A binding site made of helices poses a mixed chemical problem when greasy side chains lie among charged ones: a partner must cover the first without stranding the second away from water. Such a site on 30S ribosomal protein S23 was the target for a 71-residue minibinder.

Target sequence: MAQLRFKDLDVWKVSMDLVVKVYEITREFPKSEQFGLASQLQRSAVSIPSNIAEGSGRGTRIDFAHFLDQARGSLLEVITQLEISRSLNYGDSDKIKAIQLEYEILGMRINALIKTIKDSKRIERSDLED

Starting binder: MSKYGLTPEQEKELRQAIQDLIKAKEKNGEGDKEALQDALEDFIDEMVFIPEENEEIIKDVFNEVLEERNQ

Predicted starting complex, target first:
């Protein structure tokens, strides 16, 4: 069993918990944002565990790292959209700041995982370098 | 219950994230204190936005972890 598979499950589990928190906080948004910012936040949050799961199902570590990069892109979207929400005074500001911290922590873990995969000597050189 | 105002779960996750960062750098031979501080600053620079309070918490816990490793 590879250590990376164990860590992959942890980042997926944390990202799933955060989806729930995003859905909870967006219920506090104005009704006019139901199909706007709230919907965008929810989709961006869901995309994170979706990309982790897709990458974990691929056959190579290079493919996995690619999907982790996509998850990180969605994570940055969520952080930005949460900051927009705070600027507009949507939802409880302290709760949103705490959710942002949890996403920042998840981002650190995803970055470390990508670096480990890309710098691993076992897969550092793909058979298809070109 | 955390001295940083974090729930136990939040502190556990932050400490785990810091350990992951350290392990990734150590595998590249970049585990000295200066390299680890640079890695944290690179992460902070890569984020679109980190509220000042959150950045302080991350830096404080990071330094605590480094001190624990040097005992």
């Amino acid at each position: 069993m590879a250590q990376l598979r164990f860590k992959d499950l942890d980042v997926w589990k944390v990202s799933m918990d955060l989806v729930v928190k995003v859905y909870e906080i967006t219920r506090e948004f104005p009704k006019s944002e139901q199909f706007g910012l709230a919907s965008q936040l929810q989709r961006s949050a869901v995309s994170i565990p979706s990309n982790i799961a897709e990458g974990s199902g691929r056959g190579t570590r290079i493919d996995f790292a690619h999907f982790l990069d996509q998850a990180r892109g969605s994570l940055l979207e969520v952080i930005t959209q949460l900051e927009i929400s705070r600027s507009l005074n949507y939802g409880d500001s302290d709760k949103i700041k705490a959710i942002q911290l949890e996403y920042e922590i998840l981002g650190m873990r995803i970055n470390a995982l990508i670096k480990t995969i890309k710098d691993s000597k076992r897969i550092e050189r793909s058979d298809l370098e070109d | 219950m955390s001295k940083y105002g974090l729930t136990p779960e939040q502190e556990k996750e932050l400490r785990q994230a810091i350990q992951d960062l350290i392990k990734a750098k150590e595998k590249n031979g970049e585990g000295d204190k200066e390299a680890l501080q640079d890695a944290l600053e690179d992460f902070i620079d890569e984020m679109v936005f980190i509220p000042e309070e959150n950045e302080e918490i991350i830096k404080d816990v990071f330094n605590e972890v480094l001190e624990e490793r040097n005992q």

All structures and outcomes here came from prediction, not measurement, and real binding may differ. Each design was built from and compared with the best so far, called the reference, and all replacements were in the binder.

## Design 1: D20E

D20E, in helix 1, was predicted to be neutral and was not kept. Aspartate had formed salt bridges with the target's K7 and R109, whereas the longer glutamate held only R109. Binder A24 also left target A112, but neither loss appeared costly.

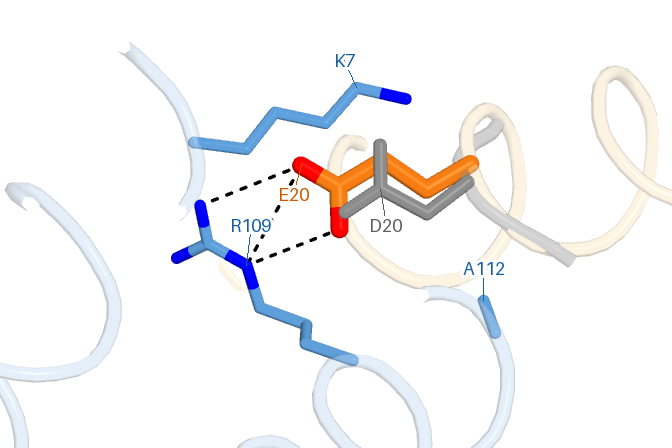
D20E beside target K7, R109 and A112, with the old side chain gray, the new one orange and target residues blue. The close-ups each come from a single predicted structure, whose polar contacts are dashed; the text follows the consensus of the predictions, so the two can differ.

## Design 2: N54H

N54H, in helix 3, gave a better predicted binder, which became the reference. Histidine gave up asparagine's hydrogen bond to the target's K97 backbone, kept the one to E104, and extended its packing from L101 to K97, Q100 and E104. The ring probably helped by covering more surface while remaining polar.

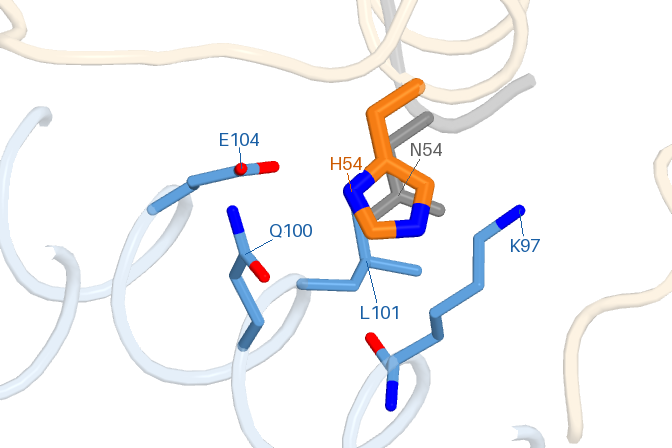
N54H with target K97, Q100, L101 and E104.

## Design 3: E13Q

The helix 1 replacement E13Q was predicted to be harmless, and the reference stood. A salt bridge to target R109 became a hydrogen bond, suggesting that an uncharged polar partner sufficed here.

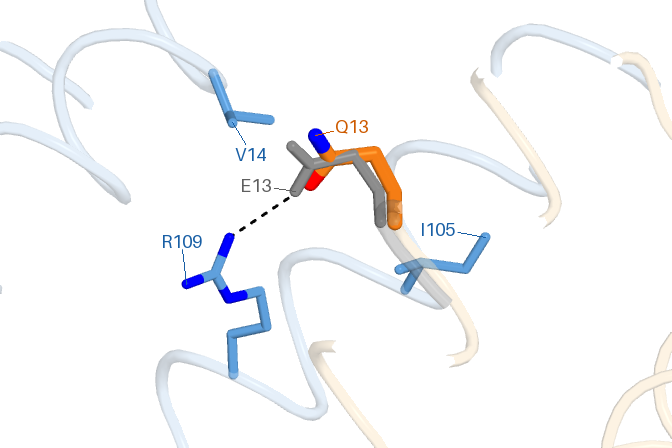
E13Q near target V14, I105 and R109.

## Design 4: F49K

F49K, in the loop after helix 2, made a poorer predicted binder. Phenylalanine had rested against target E83, but lysine found no stable partner despite its complementary charge. Binder A24 and E46 also lost their contacts with target A112 and N111, so the cost may have spread beyond the loop.

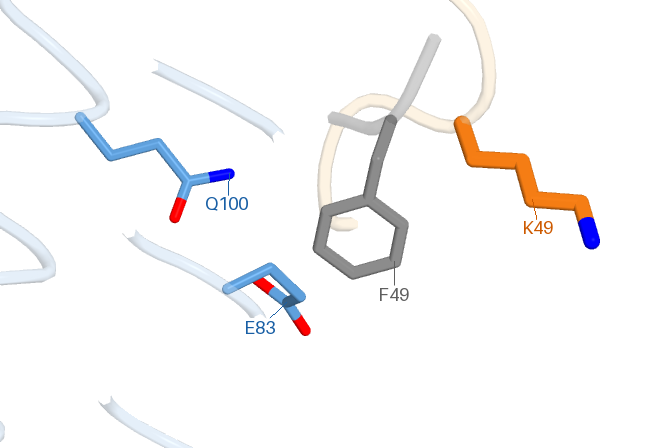
F49K beside target E83 and Q100.

## Design 5: M47D, I50V, H54D

Together, M47D in helix 2, I50V in the following loop and H54D in helix 3 were predicted to be strongly deleterious. Position 47 traded packing against target L76 and E104 for a hydrogen bond to N111. The smaller valine only grazed target E104, and D54 brought a negative charge close to it. Lost packing and repulsion were both plausible causes, though inseparable here.

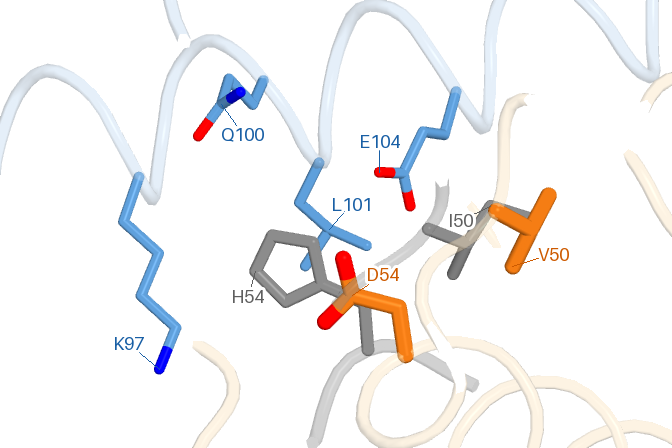
H54D and I50V with target K97, Q100, L101 and E104.

## Design 6: K27E

Reversing a helix 1 charge with K27E was predicted to be neutral, leaving the reference unchanged. Lysine had leaned on target T116, which glutamate hardly reached. A new salt bridge between binder E46 and target R72 brought no evident net benefit.

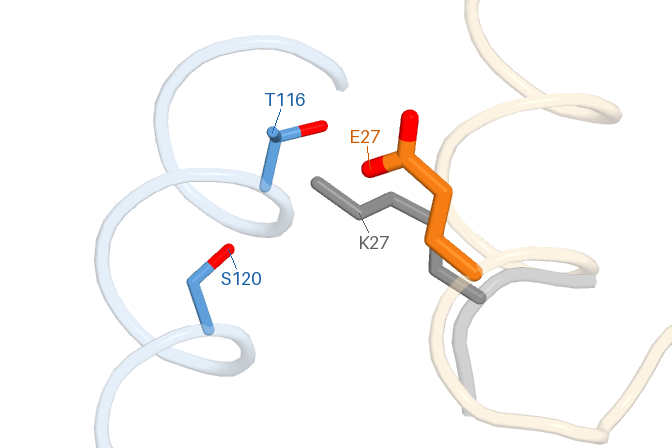
K27E near target T116 and S120.

## Design 7: N28A, M47F, P51N

Combining N28A in helix 1, M47F in helix 2 and the loop replacement P51N was predicted to be beneficial, and all three were carried forward. Where methionine had touched target L76 and E104, phenylalanine lay against R72, L75, L76, G107 and N111. Glycine lacks a side chain, so target G107 plausibly left room for a ring.

Position 51 went from packing against target Q100 to hydrogen bonding with it, while position 28 lost its hydrogen bond to target D119. Binder E30 and E46 gained salt bridges to target K115 and R72, respectively. This design alone could not assign the credit.

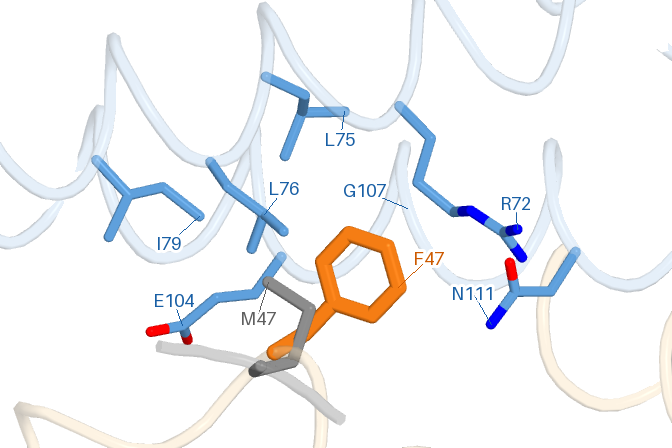
M47F among target R72, L75, L76, I79, E104, G107 and N111.

## Design 8: F47N

F47N produced a much poorer predicted binder. Of the ring's target partners, asparagine retained only N111, now through a hydrogen bond as well. The binder shifted, and its I18 and L21 came off target M108. This single replacement suggested that the ring's broad packing helped seat the whole binder.

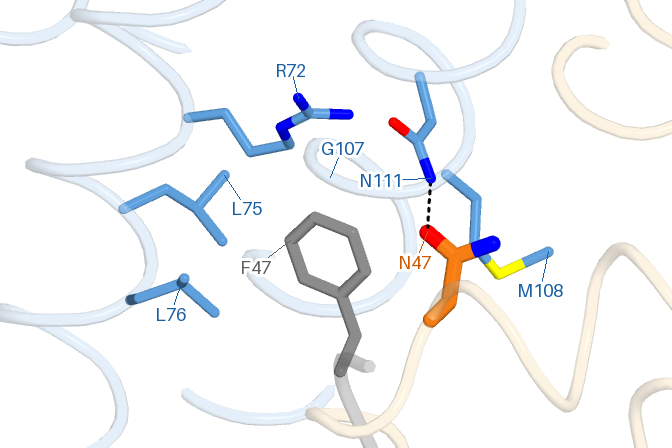
F47N with target R72, L75, L76, G107, M108 and N111.

## Design 9: D20A, F49L, N51S

D20A in helix 1, with F49L and N51S in the loop, was predicted to be harmful. The smaller side chains lost, respectively, a salt bridge to target R109, packing against I79 and a hydrogen bond to Q100. Only glancing contacts remained at these positions, and any of the losses could have mattered.

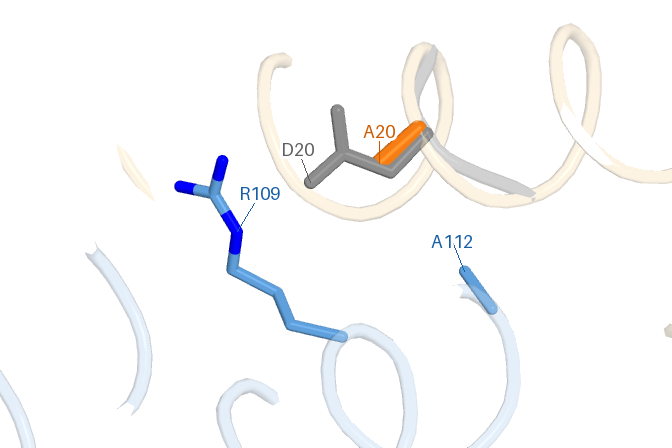
D20A beside target R109 and A112.

## Design 10: L6V, A24E, E53N

A far poorer predicted binder resulted from L6V in the opening loop, A24E in helix 1 and E53N in helix 3. Valine made firmer contact with target L101. However, E24 lost alanine's fit against target A112 and sat near the similarly charged D119, while N53 gave up the salt bridge to target K97. The charge changes may have outweighed the added packing.

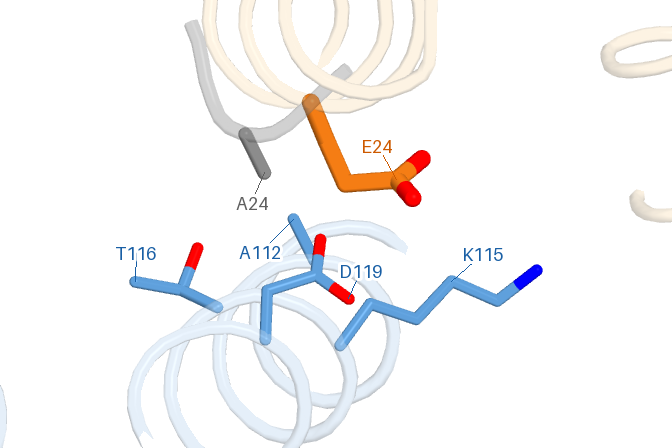
A24E with target A112, K115, T116 and D119.

## Design 11: F43W

F43W, in helix 2, was predicted to be severely harmful. Phenylalanine had covered target G107 and M108, and tryptophan touched M108 and N111. The larger ring may have fitted awkwardly, but the contacts alone did not explain so large an effect.

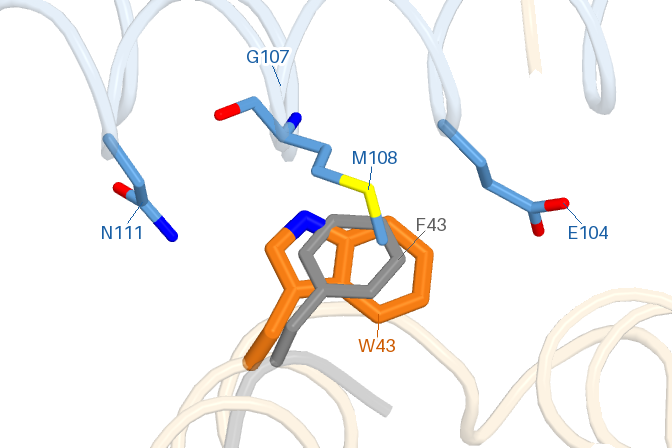
F43W beside target E104, G107, M108 and N111.

## Design 12: E13M, A17L, D20T

The helix 1 replacements E13M, A17L and D20T were predicted to be highly deleterious as a group. Methionine and leucine gained contact with target I105, but positions 13 and 20 both lost their salt bridges to target R109. The binder moved, drawing its I18 and L21 off target M108. Leaving the arginine without these acids, or adding bulk beside it, may have been responsible.

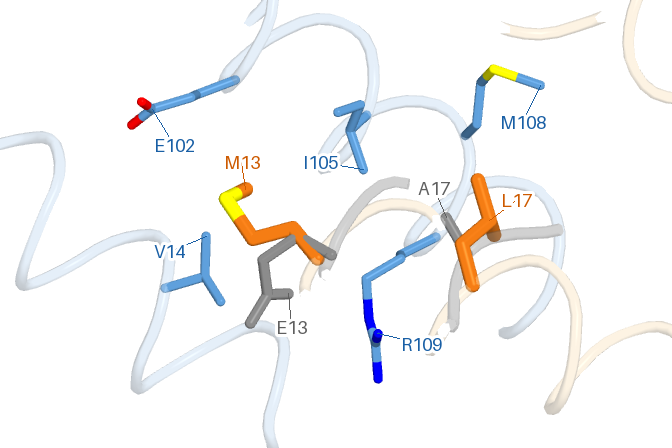
A17L and E13M near target V14, E102, I105, M108 and R109.

## Design 13: F43N

F43N, in helix 2, was predicted to be helpful and entered the reference. Asparagine left target G107, stayed against M108 and added a hydrogen bond to N111. Binder I58 now reached target M108 as I18 and L21 withdrew, and binder F47 gained target E104. Taken with the tryptophan result, this suggested that a compact polar group suited position 43 better than aromatic bulk.

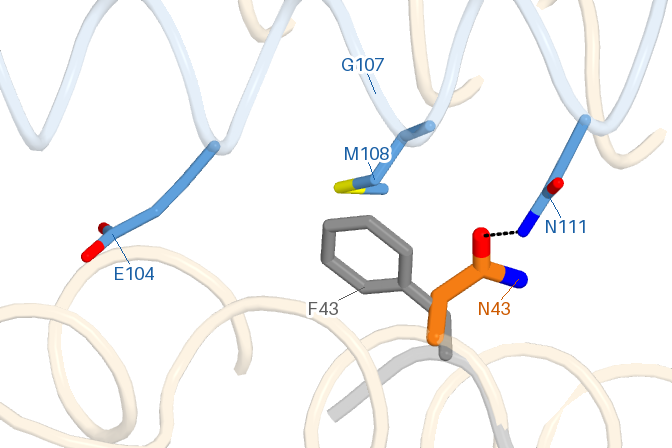
F43N with target E104, G107, M108 and N111.

## Design 14: D20E

On the new reference, D20E was predicted to be neutral and was not adopted. Glutamate preserved the salt bridge to target R109 while approaching the target's acidic D10. Either length of acid apparently served.

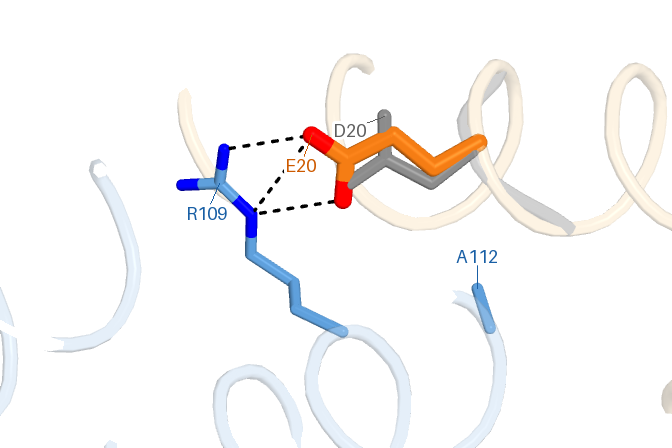
D20E beside target R109 and A112.

## Design 15: V48Y

The loop replacement V48Y gave a poorer predicted binder. Tyrosine kept valine's contact with target E104, hydrogen bonded to its backbone and reached M108. Meanwhile the neighboring binder residue F49 lost target I79, so accommodating the ring may have disturbed the loop, although the contacts did not settle the cause.

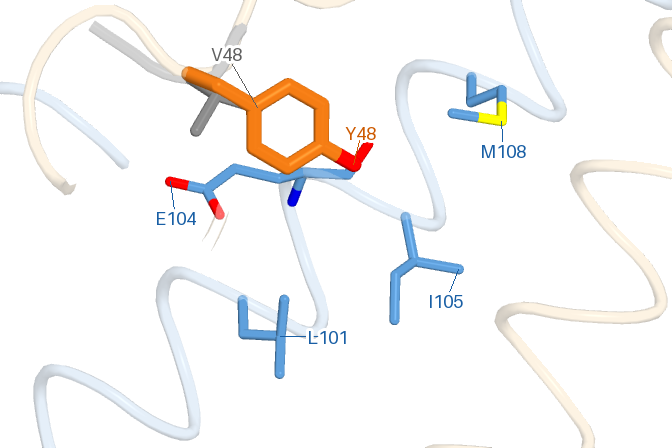
V48Y among target L101, E104, I105 and M108.

## Design 16: D20E, K27A, V48A

D20E and K27A in helix 1, with V48A in the loop, were predicted to be harmless but did not displace the reference. E20 still paired with target R109, A48 still lay against target E104, and position 27 lost only a faint touch on target T116. Binder F49 and I50 both left target I79, while H54 regained target K97. Losing I79 was therefore not always costly.

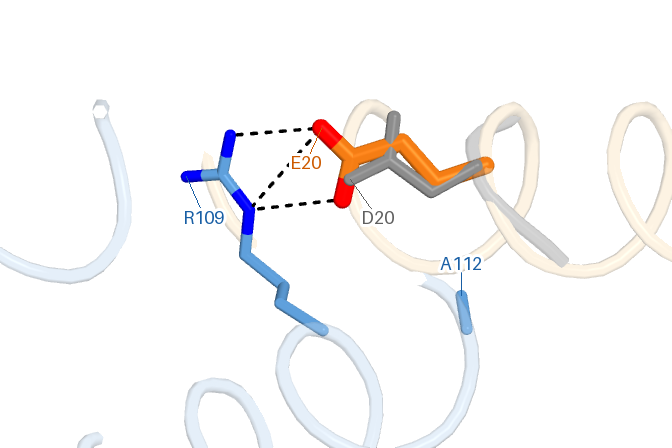
D20E with target R109 and A112.

## The overall best

Design 13 was the best, and a far better predicted binder than the start, with a confidently modelled interface. It carried N28A, F43N, M47F, P51N and N54H.

Final binder: MSKYGLTPEQEKELRQAIQDLIKAKEKAGEGDKEALQDALEDNIDEFVFINEEHEEIIKDVFNEVLEERNQ

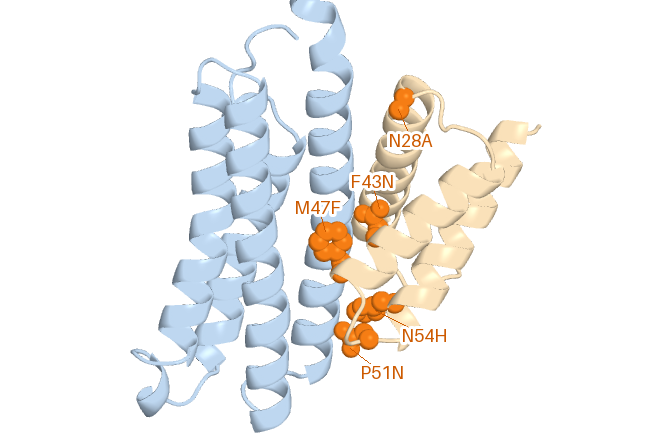
The final complex, with the target pale blue, the binder pale orange and side chains changed from the start as orange spheres.

## What this target wanted

The predictions favored an aromatic ring at binder position 47, against target L75, L76 and G107, and a small amide at 43, bonding to target N111. They also favored histidine at 54, over target L101 and E104. Along helix 1, the best design kept acids at 13 and 20 facing target R109, though glutamine at 13 or glutamate at 20 did about as well. Phenylalanine was preferred to lysine at 49. Support for alanines at 17 and 24, asparagine at 51 and glutamate at 53 came only from combined replacements.

The predictions disfavored a small polar residue at 47, tryptophan at 43 and tyrosine at 48. Less certainly, they argued against placing acids beside target E104 or D119, and against removing both acidic partners of target R109.